# Reading the substitutions in a nanobody designed against bacterial 5-hydroxyisourate hydrolase

Target, 5-hydroxyisourate hydrolase: MGLSTHILDLVTGMPAKGVKVSLSIDGEPAGESVTNDDGRCTDLLGARPLKAGVYRLVFHAGDYLGRSDEPPFFDVIPIDFTVTDTERHYHVPLLLSPFGYSTYRGS

Starting nanobody, numbered sequentially along its chain: QVQLQESGGGLVQAGGSLRLSCAASERLDSIYTMGWFRQGPGKEREFAAAIELRGGYTYYADSVKGRFTISRDNDKNTVYLQMNSLKPDDTAVYYCAAIVLEPGSSGGGYGFYRYWGQGTQVTVSS

Structure prediction before any mutation:
């Protein structure tokens, strides 16, 4: 499909399962999914074609990070990016640890 | 292409201490996370401790919390595992491992730890 993500736990080295991810396009809700056993969402758009616009992925990481009795430092992590070439796939993973995260445009 | 070399393993009596070292072939600031894993006789390899090198945050498995301390020396490109109050159940081969953020990385289990040392034996006698 045209948009995917992958959440990677940088403490354990394992994929982050069960994290809710929501998508909006140009400010309008467009999809919602939960990461699978491999830490991936590949169904955020479903069968819809990729369209140009400003995309926002919101990673609801707080429940995942706060599995202990302590509240998590990060809860909601929004990532904005621009789609212009609608004929390519966009992979936007989240590299996640309790006190830091990174994202990038993957392959 | 990070090469990791563990040292400091050996035989120790219960209640004793050992300090493991893991020397990296790259500067530590090029490594995201360094971790220690262990594999006891007849057991699967398990996470023991990790240090996030950017922020210095440390993480421990419940079985070692309060007894083990992970630390680093940036000048020596080395990460240490101080193991106190050792028990026979701590007997294992201890592995140092590293996460380096690279394009195209993937895997199951501990797959984002792509670089591993050869292991050092720790034996705790009763």
């Amino acid at each position: 499909m045209g948009l995917s993500t992958h959440i990677l736990d940088l403490v354990t080295g394992m994929p982050a399962k069960g994290v809710k991810v929501s998508l909006s396009i140009d400010g309008e809700p467009a999809g919602e999914s939960v990461t699978n056993d491999d830490g991936r969402c590949t169904d955020l758009l479903g069968a819809r074609p990729l369209k140009a616009g400003v995309y926002r992925l919101v990673f609801h990481a707080g429940d995942y990070l706060g599995r202990s009795d302590e509240p998590p430092f990060f809860d909601v992590i929004p990532i904005d990016f621009t789609v212009t070439d609608t004929e390519r796939h966009y992979h936007v993973p989240l590299l996640l640890s309790p006190f830091g995260y990174s994202t990038y445009r993957g392959s | 292409q990070v090469q990791l070399q563990e040292s400091g393993g050996g035989l120790v009596q219960a209640g004793g201490s050992l300090r493991l070292s893991c020397a990296a072939s790259e500067r530590l600031d090029s490594i995201y996370t360094m971790g220690w894993f262990r594999q006891g006789p007849g057991k699967e390899r398990e996470f023991a401790a990790a240090i996030e090198l950017r922020g210095g945050y440390t993480y421990y498995a419940d079985s070692v919390k309060g007894r083990f301390t992970i630390s680093r020396d940036n000048d020596k490109n080395t990460v240490y595992l101080q193991m106190n109050s050792l028990k026979p159940d701590d007997t294992a081969v201890y592995y140092c491992a590293a996460i380096v953020l690279e394009p195209g990385s993937s895997g199951g289990g501990y797959g984002f730890y792509r670089y591993w040392g050869q292991g050092t034996q720790v034996t705790v006698s009763s």

Every structure and every change in binding described here is a computational prediction, not an experimental observation.

## R54->S and Y110->R

Q: The starting nanobody, our parent, has no reliable pose, so its contacts are unknown. What happens with R54->S in its CDR2 loop and Y110->R in CDR3?

A: The candidate scores below the parent. It has no dependable pose either, so contacts cannot explain why. We keep the parent.

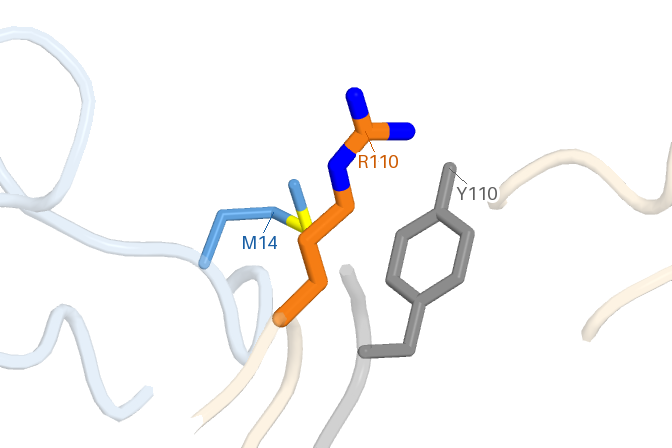
Y110->R near target M14, with the parent laid onto the candidate's pose, the old side chain gray, the new one orange and the target blue. Dashes in these pictures mark polar contacts in a single prediction; the text counts only contacts that most of the models share.

## Y59->W and G111->L

Q: Y59->W enlarges an aromatic ring in CDR2, and G111->L adds a hydrophobic side chain in CDR3. Neither old residue has known contacts. How does the added bulk fare?

A: Computed binding goes down. The placement remains uncertain, and neither substitution is kept.

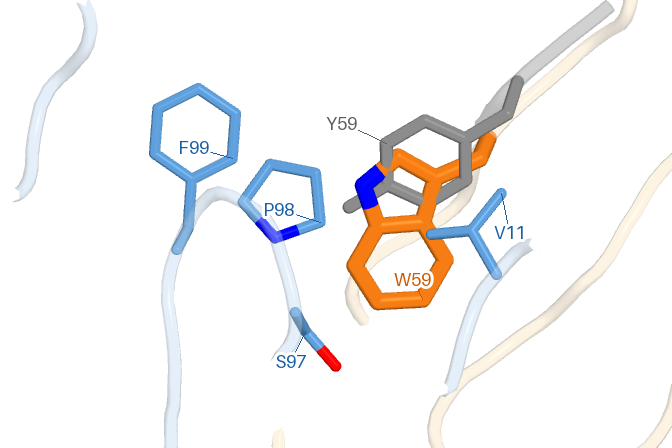
Y59->W with target V11, S97, P98 and F99.

## L53->I and G111->D

Q: Still without contacts to consult, what do we expect when L53->I moves a branch point in CDR2 and G111->D adds negative charge to CDR3?

A: The pair is predicted to destabilize the complex. No trustworthy pose emerges to suggest a reason, and the parent stays.

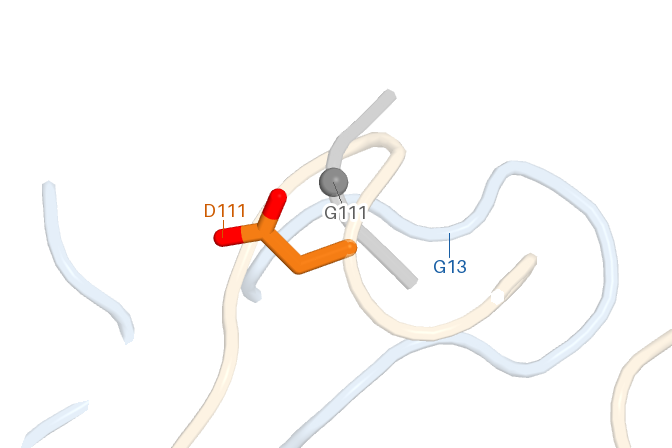
G111->D beside target G13.

## Y32->L and G108->E

Q: Y32->L trades a CDR1 ring for a smaller aliphatic side chain, while G108->E puts an acid in CDR3. Neither old residue has a known partner. Which way does this go?

A: Computed binding goes up, and this candidate becomes the parent. A defined pose appears, with binder L32 against target L10, while binder E108 has no lasting contact. Burying two leucines together plausibly helps, although the substitutions cannot be credited separately.

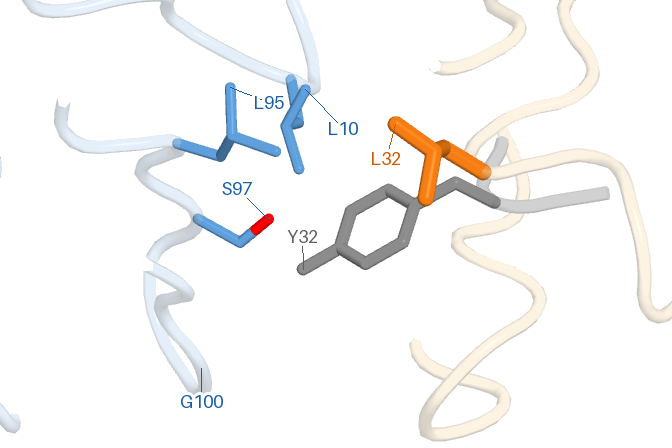
Y32->L with target L10, L95, S97 and G100.

## R54->Y and G111->L

Q: Binder R54 now hydrogen-bonds to target S102, and binder G111 grazes target G13. What follows from R54->Y with G111->L?

A: The candidate scores far below the parent and is dropped. Its pose is no longer reliable. Losing the arginine's hydrogen bond, crowding the glycine's position, or both could be responsible.

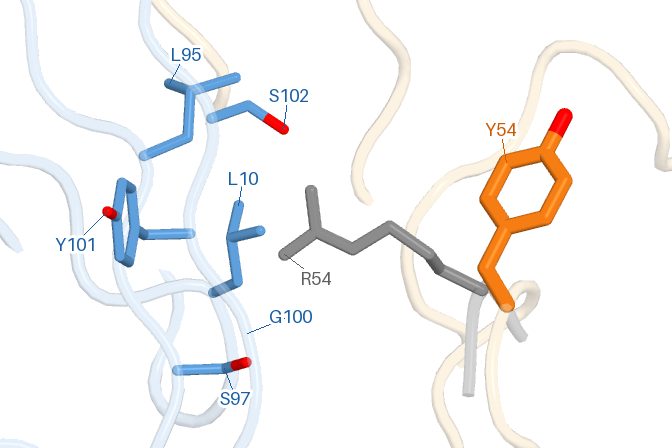
R54->Y with target L10, L95, S97, Y101 and S102.

## S105->N and G111->D

Q: In CDR3, S105 has no regular partner, and G111 just brushes target G13. What do the polar substitutions S105->N and G111->D do?

A: Computed binding is essentially unchanged, so the parent stays. Binder N105 remains unengaged, and binder D111 skims target G13 and M14. The pose shifts, letting binder S106 hydrogen-bond to target H6 and H91, and the binder's G107 backbone to target R40. Perhaps these bonds only repay the cost of taking polar groups out of water.

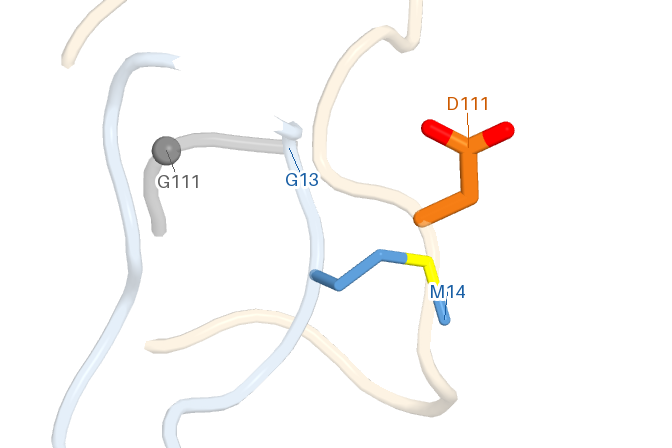
G111->D near target G13 and M14, with the parent laid onto the candidate's pose.

## Y59->I and G111->S

Q: Binder Y59 rests against target V11 and P98, while binder G111 has only its faint contact with target G13. How do Y59->I and G111->S compare?

A: They are predicted to destabilize the complex greatly and are discarded. The pose becomes uncertain. Isoleucine may be unable to replace the tyrosine's broad packing surface, but the serine could also contribute.

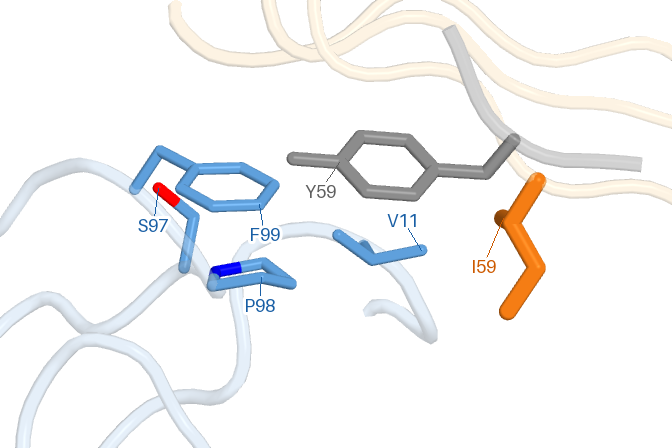
Y59->I with target V11, S97, P98 and F99.

## I99->G and Y110->F

Q: In CDR3, I99 packs against target L10, while Y110 has no consistent contact. What if I99->G removes a side chain and Y110->F removes a hydroxyl?

A: Computed binding goes down, and we keep the parent. The candidate cannot be placed reliably. A likely cost is that glycine leaves target L10 less covered and the loop more flexible.

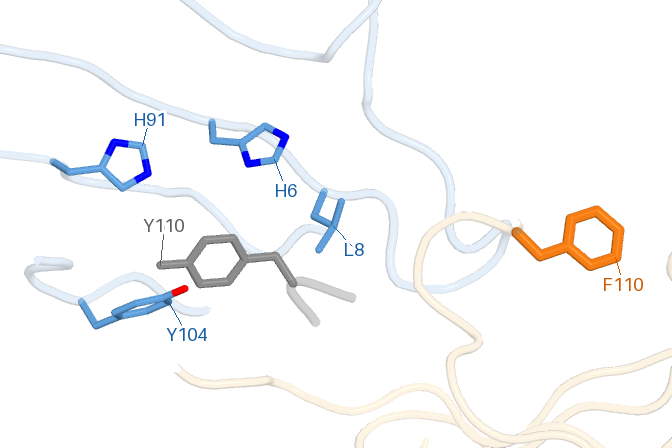
Y110->F with target H6, L8, H91 and Y104, the candidate laid onto the parent's pose.

## S105->I and G111->N

Q: Binder S105 still lacks a partner, and binder G111 hardly reaches target G13. What happens with S105->I and G111->N?

A: This candidate scores far above the parent and replaces it. Binder I105 packs against target L8, and binder N111 against target M14. Elsewhere, binder T33 meets target L10, binder Y110 meets target D38, and the binder's S106 backbone hydrogen-bonds to target R40. Isoleucine suits a leucine neighbor, and asparagine offers methionine more surface than glycine does. Together they may seat CDR3 more snugly.

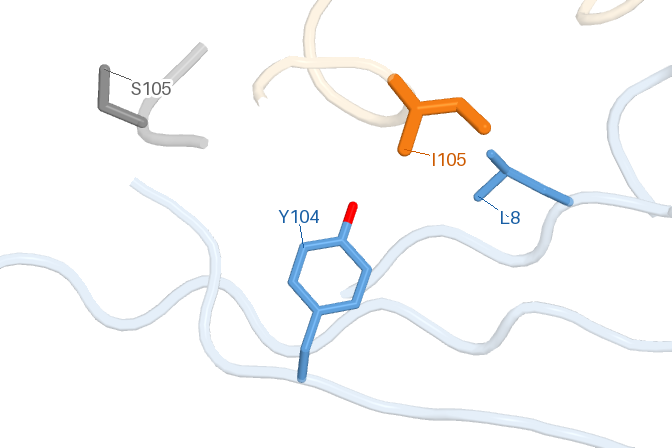
S105->I near target L8 and Y104, with the parent laid onto the candidate's pose.

## I99->L and S106->Y

Q: Binder I99 touches target L10. S106, also in CDR3, hydrogen-bonds to target H6, H91 and R40 and lies against target H6 and P93. What comes of I99->L with S106->Y?

A: The pair is predicted to destabilize the complex and is not kept. Binder L99 contacts target L10 and G13, but binder Y106 retains only packing against target H6. The binder's T33, I105 and Y110 lose contacts, its F47 and L101 gain some, and its E108 approaches the like-charged target D37. Tyrosine is probably too bulky for the serine's polar niche.

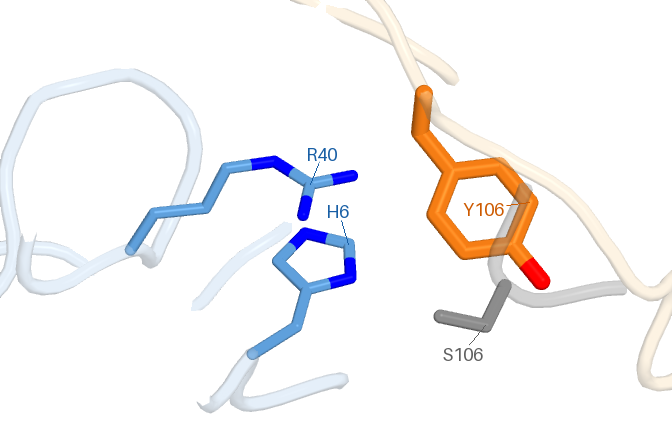
S106->Y near target H6 and R40, with the parent laid onto the candidate's pose.

## I31->L and Y110->L

Q: I31 in CDR1 has no persistent contact. Binder Y110 lies against target P15 and D38 and hydrogen-bonds to the latter. What do I31->L and Y110->L change?

A: The candidate scores about level with the parent, which stays. Binder L31 remains unengaged, and binder L110 keeps the packing without the hydrogen bond. That bond therefore seems dispensable.

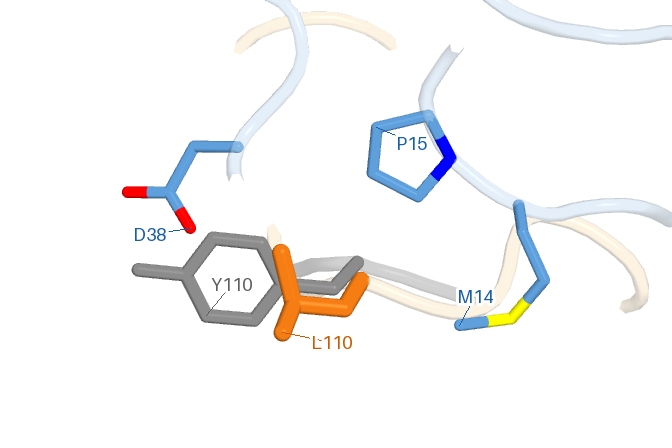
Y110->L with target M14, P15 and D38.

## Y59->V and F112->L

Q: Binder Y59 covers target V11 and P98. F112 in CDR3 contacts target H6, L8, G13, M14 and P15, and its backbone hydrogen-bonds to that of G13. How do Y59->V and F112->L fare?

A: Computed binding goes down sharply, and the parent stays. Binder V59 reaches only target V11, although binder Y57 picks up target P98. Binder L112 keeps target L8, G13 and the backbone bond but loses the rest, and binder T33 and I105 lose their packing too. The smaller side chains probably cannot span what the rings cover, though their individual costs are unknown.

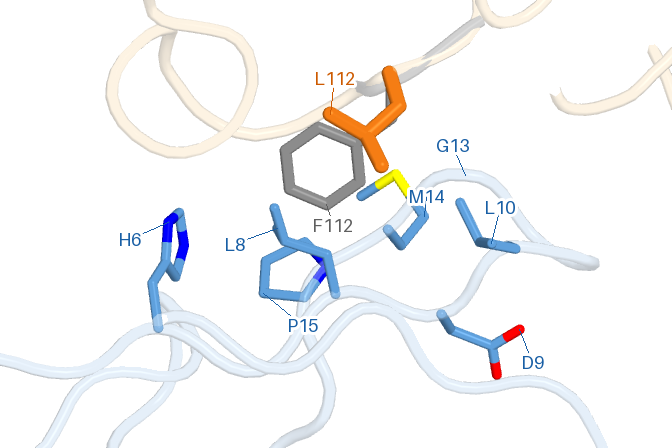
F112->L with target H6, L8, G13, M14 and P15.

## Y59->E and S106->I

Q: Binder Y59 sits on target V11 and P98, and binder S106 bonds to target H6, H91 and R40. What if Y59->E introduces charge while S106->I removes polarity?

A: The candidate scores below the parent and is set aside. Binder E59 keeps only target V11, and binder I106 merely packs against target H6. Binder Y57 gains target V11 and P98, while binder I105 leaves target L8. Both changes look mismatched: an acid faces a nonpolar patch, and a hydrocarbon faces hydrogen-bonding partners.

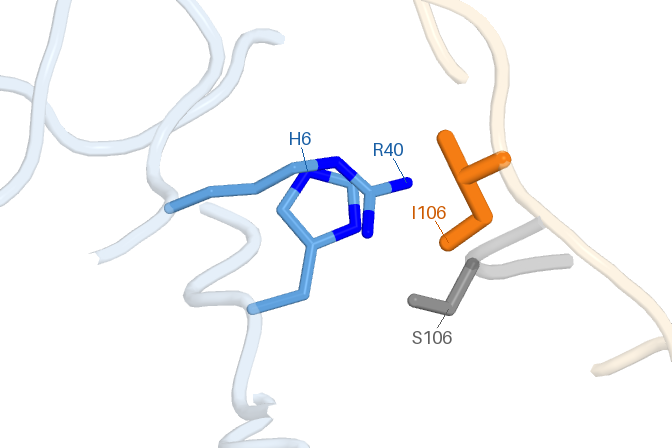
S106->I near target H6 and R40, with the parent laid onto the candidate's pose.

## I105->T and Y110->L

Q: Binder I105 contacts target L8, and binder Y110 contacts target P15 and D38. Where do I105->T and Y110->L take us?

A: Computed binding goes down, so neither is carried forward. Binder T105 has no stable partner, and binder L110 keeps only target D38. Binder L32 and T33 lose their packing with target L10, and binder S106 its bond to target R40, though binder L101 gains target L95. Since Y110->L is tolerated alongside I31->L, the smaller, more polar threonine is the likelier cause.

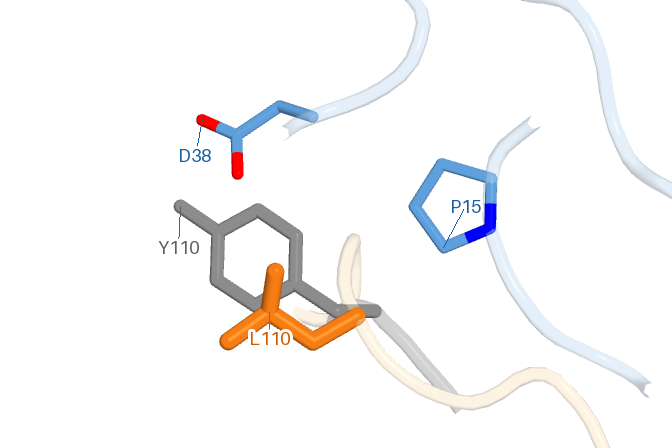
Y110->L with target P15 and D38.

## G55->N and Y110->L

Q: G55 in CDR2 makes no sustained contact, while binder Y110 still meets target P15 and D38. What about G55->N with Y110->L?

A: The pair is predicted to stabilize the complex, and the candidate becomes the parent. Binder N55 lightly brushes target F99, and binder L110 packs against target P15 and D38. The other candidates carrying Y110->L show no gain, which points toward the asparagine, but so faint a contact does not really explain the result.

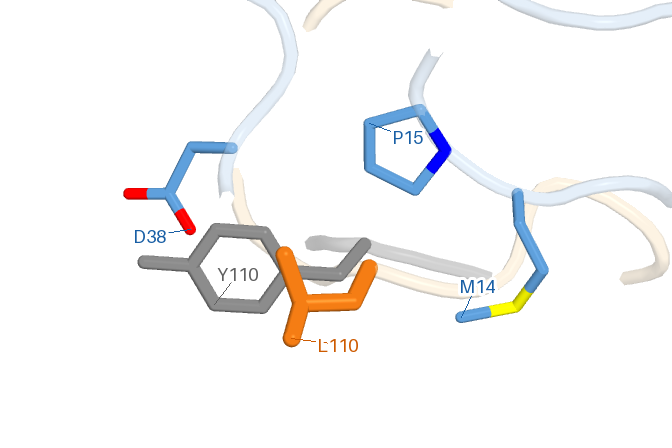
Y110->L beside target M14, P15 and D38.

## L53->W and P103->G

Q: Neither L53 in CDR2 nor P103 in CDR3 steadily touches the target. What should we expect from L53->W and P103->G?

A: The candidate scores below the parent, which we keep. Neither new residue engages the target, yet binder S106 loses its hydrogen bonds to target H6 and R40. The effect appears indirect, perhaps because replacing rigid proline with glycine loosens CDR3.

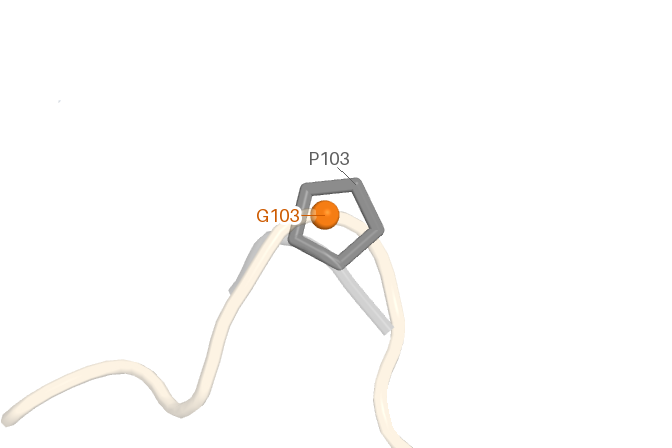
P103->G, with no target residue close enough to be drawn.

## What the target asks of a binder

The best design carries Y32->L, G55->N, S105->I, G108->E, Y110->L and G111->N. It scores far above the starting nanobody, and its interface is predicted with confidence.

Final sequence: QVQLQESGGGLVQAGGSLRLSCAASERLDSILTMGWFRQGPGKEREFAAAIELRNGYTYYADSVKGRFTISRDNDKNTVYLQMNSLKPDDTAVYYCAAIVLEPGISGEGLNFYRYWGQGTQVTVSS

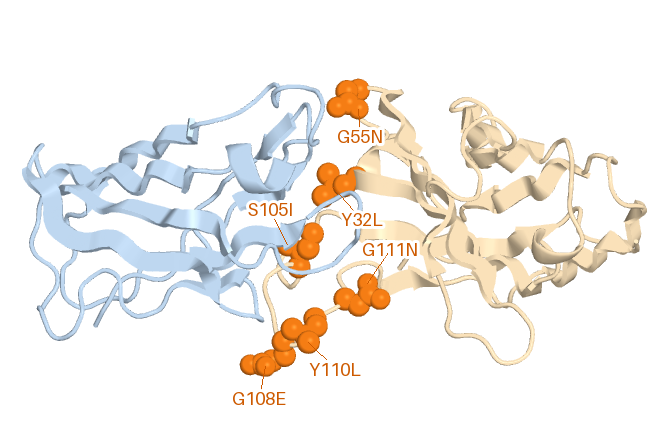
The whole final complex, with the target pale blue, the binder pale orange and side chains that differ from the start as orange spheres.

The predictions favor aliphatic side chains over the target's leucines: binder L32 and I99 on target L10, and binder I105 on target L8. Broader surfaces appear to need aromatic rings, with binder Y59 across target V11 and P98, and binder F112 among target H6, L8, G13, M14 and P15. Binder Y57 covers target F99, and binder Y113 lies along target V11 to G13, though neither is tested by substitution.

Beside target H6, H91 and R40, the predictions favor a small hydrogen-bonding residue, binder S106, supported by the backbone of binder G107. Further hydrogen bonds join binder R54 to target S102, binder E52 to target S97, and binder T33 to the backbone of target L10. Leucine suffices at binder position 110, against target P15 and D38, and asparagine fits at 111, against target M14.

The predictions argue against replacing the binder's rings at 59 and 112 with smaller side chains, putting bulk at 106, or stripping hydrophobic surface from 99 and 105. They also suggest care with residues that may shape a loop without touching the target. Because every candidate pairs two substitutions, each of these preferences remains an inference.